The target is a short-chain dehydrogenase from Alphaproteobacteria.

Target sequence: MAGRLAGKVALVTGAAQGIGAGIARAMAAEGARVVAADRNVAGCETLADEIGVEALALDVTSEDDWAAAAGHIAASHGSLSILVNNAGVELVKPMTEHSLADWRGLMAVNVDGLFLGCRTMQPLLAASGAASVVNISSIAGLVGYPDQLAYNTSKGAVRHMTKSLAIEWASHALPIRCNSIHPGCIRTPMLEMAVEGWVREGSIPADDPWAAVASLCPLNAVGSPEDIGMGAVYLGSDEARFVTGIELVIDGGWVAR

Starting nanobody, numbered sequentially: QLQLVESGGGLVQPGGSLRLSCEASGFDFDESNMAWYRQAPGKQRELVAFITKGGRTVYADSVKGRFTISRDNAKNTVYLQMNSLRPEDTAIYYCAKDEDDDRFLGHAYWGKGTPVTVSS

Co-folded model of the target and the binder:
């Protein structure tokens, strides 16, 4: 039985670990030809060895890297069906401790990188005849949390860019849908390191710290990269052919309250 | 006036080499990505090689290891060195400016092409 993404070519950025790797795995499991891209190409090569995806080095802030990625996809696949803009960085500190350099560095990855990817890949997306762009924002792009002003702002920008592109592509009669996913608390290497630090500081209990973290979520669980991956599969599939410009929240109920 | 003028094509025996040149004018060559395409009789035009403004190169699998794309910004020229030529490389080769147009929708700029024939 052909999978939900059979015959589709997908490019996933930030795919070396965490949510990006989870998306790459989920899409490959549904029959997509996946190009797993990251600055850390070694992590993508590990993924390629495990599940047969293609590895690609890509710094999302580099116009040249995007141009080369587009050339590769054109030469190897002819078109692009799904673009997942997942590469991102975070910054956790009080607003008064954000340097302008820190701010600009984060925006270059989280916002400019999305822009460059969408602009560069538009011809290949259009050539597929039925393309989907999936932008990974955050619940931090929906509500404000303290001590992450640049990150929150960038994820709000991702949310709005998604709506703008969805409407512009539709108005130009281009066959490209555009949607955002808003993850909540997801068990990734980054969160694992944060939890270890919280235990060390005494901020959460040392005995079963993951239960403590889970209790902060209405569904009493921490999400996984696979939970996000299944949302990306849906939005990338023909099942979502009438879905464009939305926020798909996958947060265990966090922002519903 | 944007112009792309290809040269260097010809008849060559299998295993031989050719060097194609494309002289460009009428646009900011240094800021442009450039490509070589080819079209064999009865076939669709296909990408052969691509070079970014920053010098990164990409090749179709069918030519990887045999063809080399390069650029000389001082001369506004892009080159395609074709080694170990095979009969299936027979085609008209087109230089193209790649970045402004949706090539998959038919609005790319390219030249008139230069024919390459590989036959024994």
């Amino acid at each position: 039985m052909a999978g939900r993404l059979a015959g589709k070519v997908a490019l996933v950025t930030g795919a070396a670990q965490g949510i990006g790797a989870g998306i790459a795995r989920a899409m490959a499991a549904e029959g997509a030809r996946v190009v797993a891209a990251d600055r850390n190409v070694a992590g993508c090569e590990t993924l390629a060895d495990e599940i047969g995806v293609e590895a690609l080095a890509l710094d999302v802030t580099s116009e040249d890297d995007w141009a080369a990625a587009a050339g590769h996809i054109a030469a190897s696949h002819g078109s692009l069906s799904i673009l997942v803009n997942n590469a991102g960085v975070e910054l956790v500190k009080p607003m008064t401790e954000h340097s302008l350099a820190d701010w600009r560095g984060l925006m270059a990855v989280n916002v400019d990188g999305l822009f460059l990817g969408c602009r560069t890949m538009q011809p290949l997306l259009a050539a597929s005849g039925a393309a989907s762009v999936v932008n990974i924002s955050s619940i931090a792009g929906l509500v404000g949390y303290p001590d992450q002003l640049a990150y929150n702002t960038s994820k709000g920008a991702v949310r709005h860019m998604t709506k703008s592109l969805a409407i512009e592509w539709a108005s130009h009669a281009l066959p490209i849908r555009c949607n955002s996913i808003h993850p909540g608390c997801i068990r990734t290497p980054m969160l694992e390191m944060a939890v270890e630090g919280w235990v060390r500081e005494g901020s959460i209990p040392a005995d079963d710290p993951w239960a403590a973290v889970a209790s902060l979520c209405p569904l009493n669980a921490v999400g996984s990269p696979e939970d996000i991956g299944m949302g990306a599969v849906y939005l990338g599939s023909d099942e979502a052919r009438f879905v464009t410009g939305i926020e798909l929240v996958i947060d265990g109920g966090w922002v519903a309250r | 006036q944007l112009q792309l003028v290809e040269s260097g094509g010809g008849l060559v025996q299998p295993g031989g080499s050719l060097r194609l040149s494309c002289e460009a004018s009428g646009f900011d060559f240094d800021e442009s990505n450039m490509a070589w395409y080819r079209q064999a009789p009865g076939k669709q035009r296909e990408l052969v090689a691509f070079i970014t403004k920053g010098g990164r190169t990409v090749y179709a699998d069918s030519v990887k290891g045999r063809f080399t794309i390069s650029r000389d910004n001082a001369k506004n020229t892009v080159y395609l060195q074709m080694n170990s030529l095979r009969p299936e490389d027979t085609a008209i080769y087109y230089c193209a400016k790649d970045e402004d147009d949706d090539r998959f929708l038919g609005h790319a700029y390219w030249g008139k092409g230069t024919p390459v024939t590989v036959s024994s």

All structures and binding outcomes here are computed predictions rather than measurements.

Does the Arg56Asn + Phe104Ile mutant bind the target better than its parent, the starting nanobody?

Result: No, predicted binding falls. The parent's Arg56, in CDR2, forms a salt bridge with target Asp65 and rests against Ala68, while its Phe104, in CDR3, only grazes the target. The mutant cannot be placed reliably, and neither edit can be blamed alone.

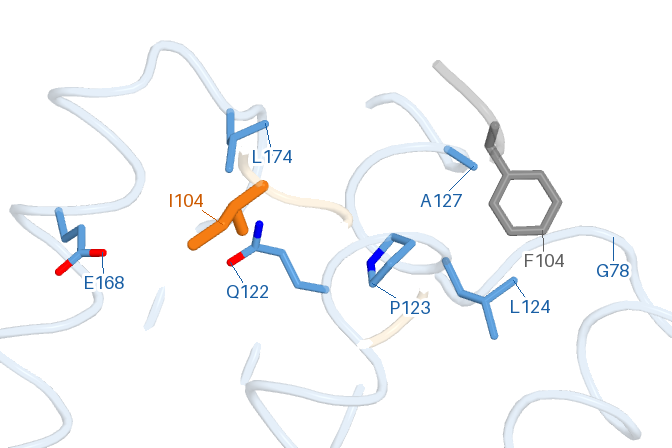
Phe104Ile overlaid on the parent's pose near target Pro123 and Leu124, with the old side chain gray, the new one orange and target residues blue. Here and below, any dashes link polar atoms that lie close in one sampled model; the description keeps to bonds found in a majority of the models.

Is the Phe104Trp mutant expected to keep, gain or lose binding?

Result: It is likely to lose binding. Binder Phe104 brushes target Ala74, Pro123 and Leu124. The larger tryptophan may fit poorly there, but the mutant's position is too uncertain to tell.

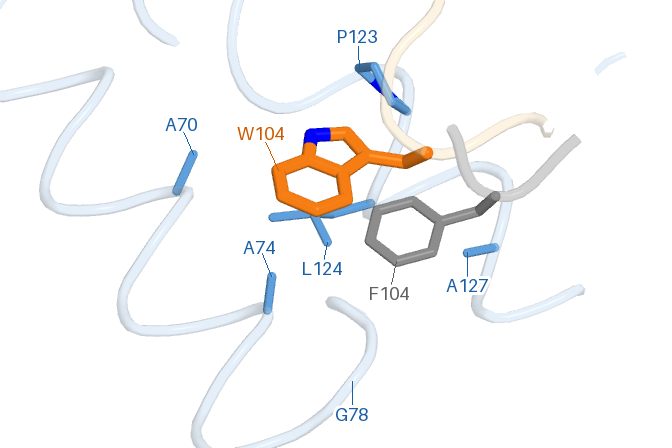
Phe104Trp with target Ala74, Pro123 and Leu124.

Would Val58Tyr + Phe104Ile make a stronger or a weaker candidate?

Result: Weaker, by prediction. Binder Val58, in CDR2, sits against target Ala68, Gly71 and His72. Tyrosine might crowd that helix, although paired edits and an unresolved binding mode leave the cause open.

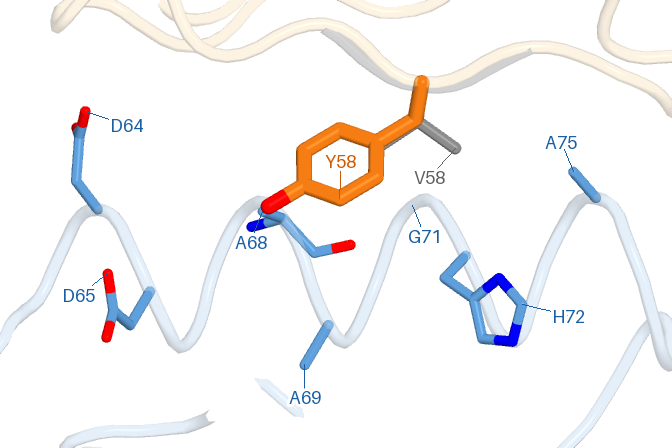
Val58Tyr overlaid on the parent's pose near target Ala68, Gly71 and His72.

Does Arg56Val + Phe104Tyr enhance binding?

Result: No, it reduces predicted binding, and the starting design remains the parent. Valine cannot reproduce arginine's salt bridge to target Asp65, but no dependable complex emerges, and the tyrosine may also matter.

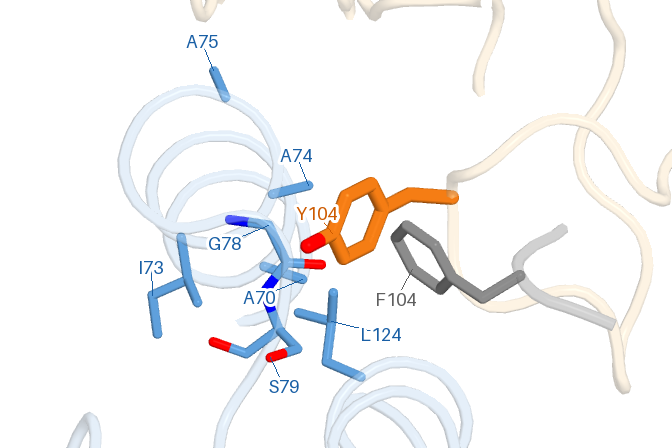
Phe104Tyr overlaid on the parent's pose near target Ala70, Ala74 and Leu124.

Should Arg56Lys + Phe104Pro keep, gain or lose binding?

Result: It is predicted to gain binding and becomes the parent. Binder Lys56 preserves the bridge to target Asp65 and the contact with Ala68, and also lies against Asp64. Binder Pro104 settles onto target Ala67 and Thr120, replacing phenylalanine's glancing contacts. Either edit, or both, could be responsible.

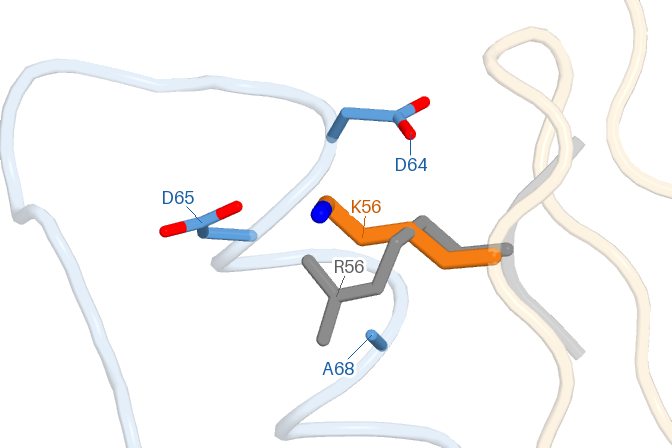
Arg56Lys with target Asp64, Asp65 and Ala68.

Would the Phe50Ile mutant be a stronger or a weaker binder?

Result: Much weaker, as modelled. Binder Phe50, in CDR2, covers target Ala67 and Gly71. Such small residues leave a flat helix surface that probably suits a ring better than a branched side chain, though the mutant's own placement is uncertain.

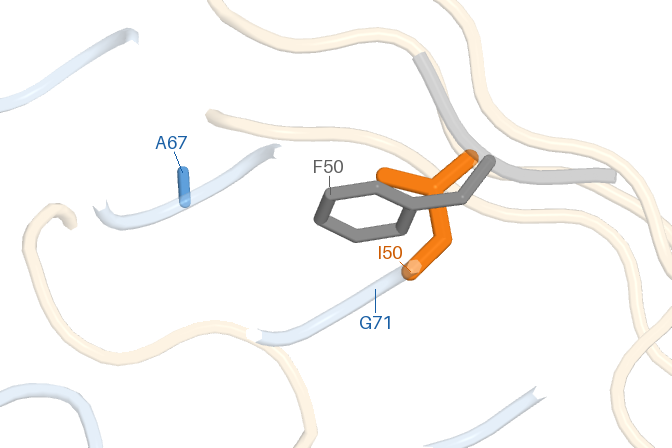
Phe50Ile with target Ala67 and Gly71.

Does Thr52Tyr + Lys56Asn improve binding?

Result: No, predicted binding drops sharply. The parent's Thr52 hydrogen-bonds to target Asp64 and nestles against Ala67 and Ala68, while its Lys56 pairs with target Asp65. Tyrosine may be too bulky and asparagine lacks the charge, but there is no trustworthy structure to check either idea.

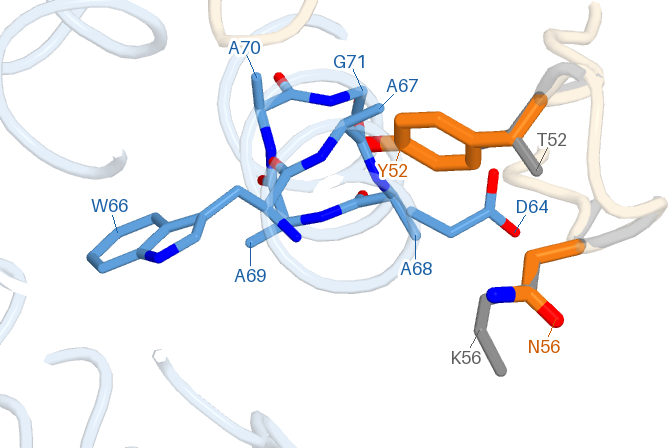
Thr52Tyr + Lys56Asn overlaid on the parent's pose near target Asp64, Ala67 and Ala68.

Is Asp102Asn expected to keep, gain or lose binding?

Result: A large gain is expected, and this mutant becomes the parent. Binder Asp102, in CDR3, forms a salt bridge with target Arg119 but lies near the target's negative Glu63. Neutral asparagine hydrogen-bonds to Arg119 instead, so relief of repulsion plausibly outweighs the lost bridge. Binder Leu47, Arg103 and Leu105 also pick up contacts with target Ala74, Pro123 and Gly71, respectively.

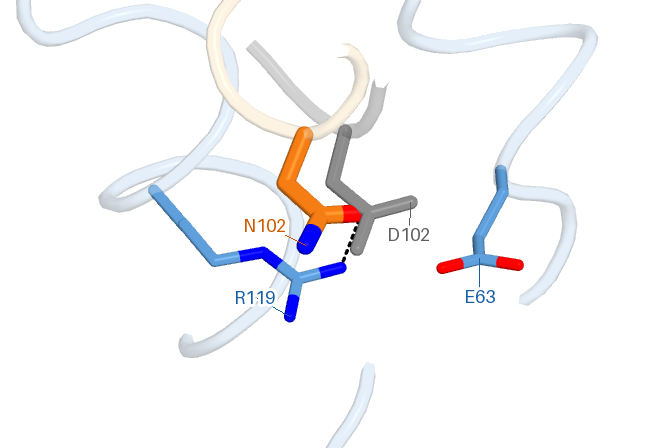
Asp102Asn with target Glu63 and Arg119.

Would Asn102Tyr + Arg103Glu give a stronger or a weaker candidate?

Result: Far weaker, the prediction suggests. Binder Tyr102 still touches target Arg119 but loses the hydrogen bond. Binder Glu103 keeps target Pro123 and hydrogen-bonds to Gln122, yet gives up arginine's packing against Arg119. A looser hold on that target residue may explain the decline.

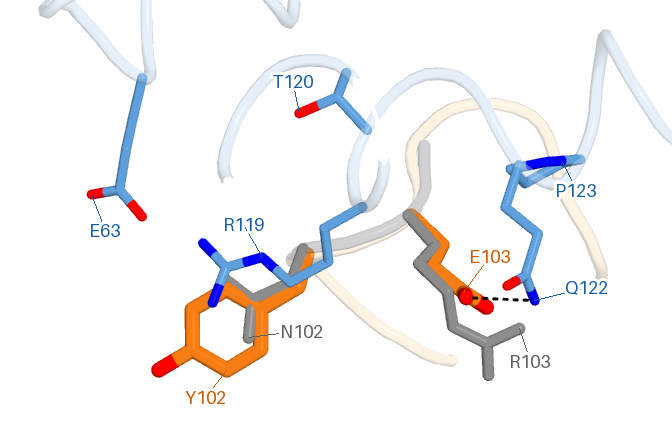
Asn102Tyr + Arg103Glu with target Glu63, Arg119, Gln122 and Pro123.

Does the Val58Ile + Arg103Asp mutant enhance binding?

Result: No, it greatly reduces computed binding. Aspartate reverses the charge and shortens the reach of binder Arg103, which lies along target Arg119, Gln122 and Pro123. Isoleucine adds bulk where valine meets target Ala68, Gly71 and His72. The mutant has no convincing docked arrangement, and either edit could contribute.

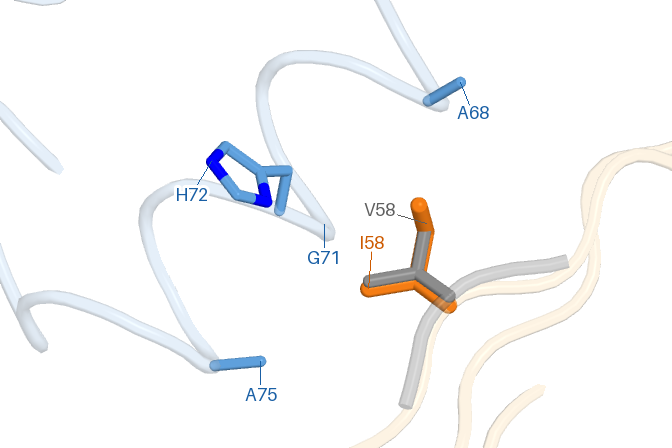
Val58Ile with target Ala68, Gly71 and His72.

Is Asn33Ile likely to keep, gain or lose binding?

Result: A heavy loss is predicted. Either side chain at this CDR1 position only skims target Ala67, so the effect may be indirect. Binder Asn102 loses its hydrogen bond to target Arg119, and binder Leu105 loses contact with target Gly71.

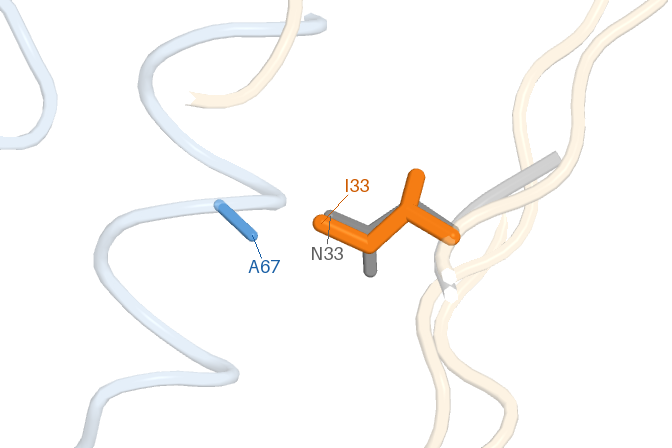
Asn33Ile with target Ala67.

Would Ala108Leu make the binder stronger or weaker?

Result: Neither; predicted binding is about equivalent, and the parent stays. Neither residue at this CDR3 position steadily touches the target. Binder Leu105 loses contact with target Ala70, apparently at little cost.

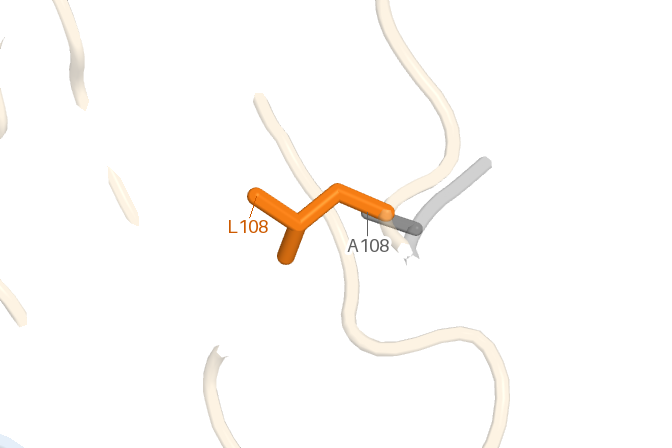
Ala108Leu, with no target residue close enough to draw.

Does Gly55Lys strengthen binding?

Result: No, modelled binding is essentially unaltered, and the edit is not carried forward. Like glycine, lysine at this CDR2 position scarcely reaches target Asp64, and its charge yields no salt bridge.

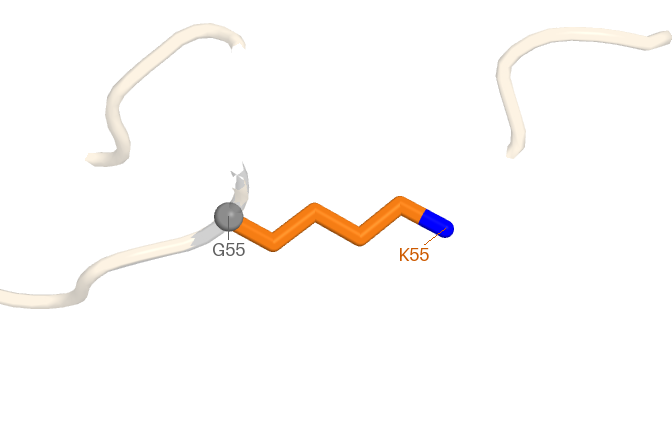
Gly55Lys, with no target residue within drawing range.

Should the Leu105Phe mutant keep, gain or lose binding?

Result: It is expected to gain binding and becomes the parent. Binder Phe105 retains leucine's contacts with target Ala70, Gly71 and Ala74 and extends to Leu124. The ring seems to fill this nonpolar patch between helices more completely.

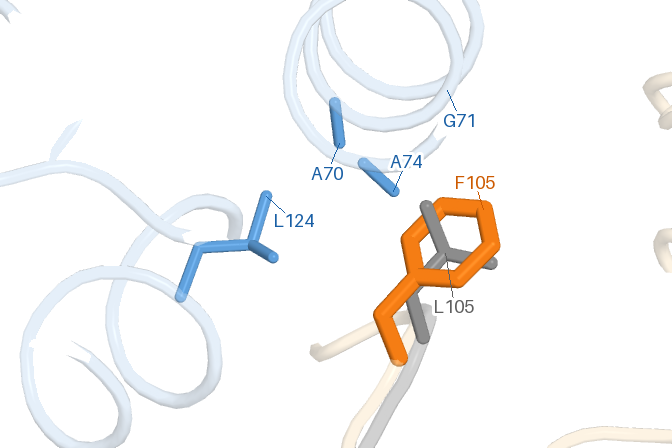
Leu105Phe with target Ala70, Gly71, Ala74 and Leu124.

Would Gly106Pro be a stronger or a weaker candidate?

Result: Much weaker, by prediction. Binder Gly106 lightly brushes target Pro123, and proline makes no steady contact. Binder Asn102 also lets go of target Arg119, and binder Pro104 of target Thr120, suggesting that proline's restricted backbone reshapes CDR3.

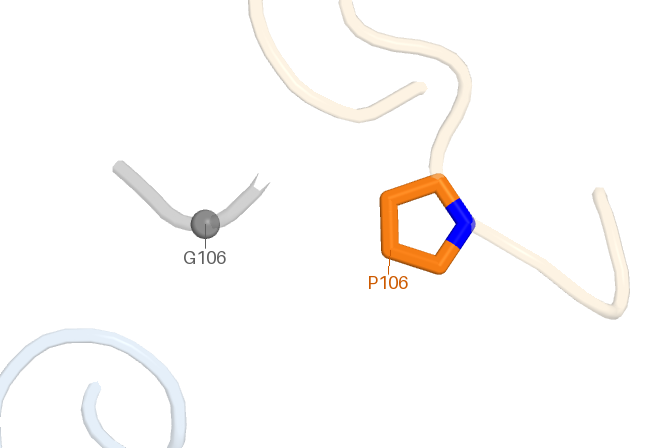
Gly106Pro, with the parent overlaid on the mutant's pose and no target residue near enough to draw.

Does Arg103Asp + Phe105Leu enhance binding?

Result: No, predicted binding falls steeply. Binder Asp103 touches target Pro123 but not Arg119, and binder Leu105 keeps only target Leu124. Binder Asn102 and Leu47 lose target Arg119 and Ala74, respectively, and a salt bridge from binder Lys53 to target Glu63 does not compensate. Since leucine at 105 is only moderately behind phenylalanine when tested alone, aspartate probably adds to the loss.

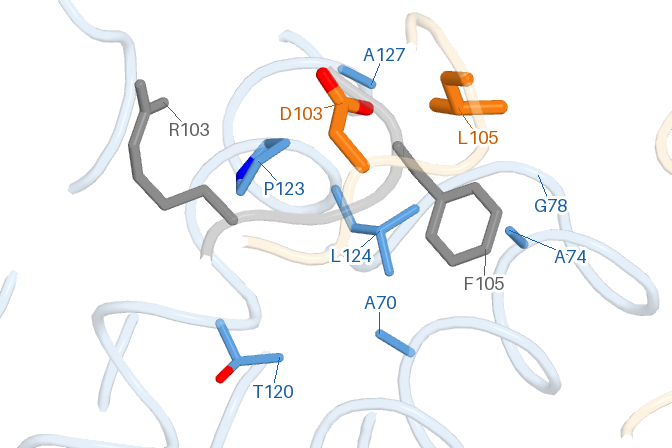
Arg103Asp + Phe105Leu with target Ala70, Ala74, Pro123 and Leu124.

The best design overall carries Arg56Lys + Asp102Asn + Phe104Pro + Leu105Phe and is predicted to bind far better than the start.

Final sequence: QLQLVESGGGLVQPGGSLRLSCEASGFDFDESNMAWYRQAPGKQRELVAFITKGGKTVYADSVKGRFTISRDNAKNTVYLQMNSLRPEDTAIYYCAKDEDDNRPFGHAYWGKGTPVTVSS

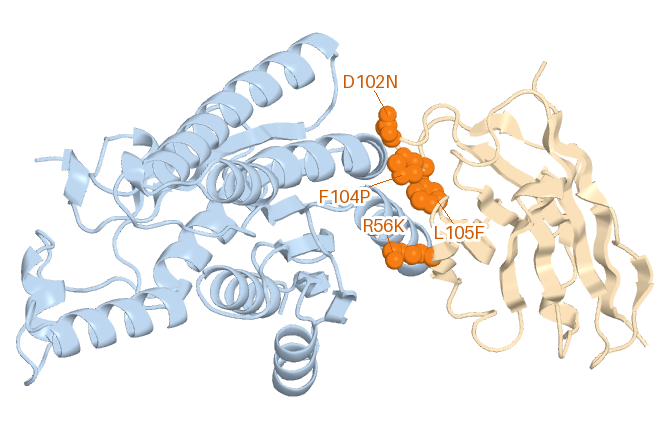
The whole final complex, with the target pale blue, the binder pale orange and side chains that differ from the start as orange spheres.

The predictions favor a binder that covers the target's alanine- and glycine-rich helix face with nonpolar side chains: framework Leu47, Val58, and aromatic rings at 50 and 105. At the acidic end of that helix, binder Thr52 and the Gly54 backbone hydrogen-bond to target Asp64, while a positive side chain at 56 pairs with target Asp65.

In CDR3, they favor a neutral hydrogen-bonding residue at 102, where target Arg119 and Glu63 are both close, and a long arginine at 103 against target Arg119 and Pro123. Proline at 104 meets target Thr120, although its benefit is seen only together with Lys56.

They argue against isoleucine at binder positions 33 and 50, tryptophan at 104, proline at 106 and aspartate at 102. Acidic residues at 103 and uncharged ones at 56 also look unfavorable, though only paired edits test them. Positions 33 and 106 deserve care despite hardly meeting the target, because they appear to support the contacts that CDR3 makes.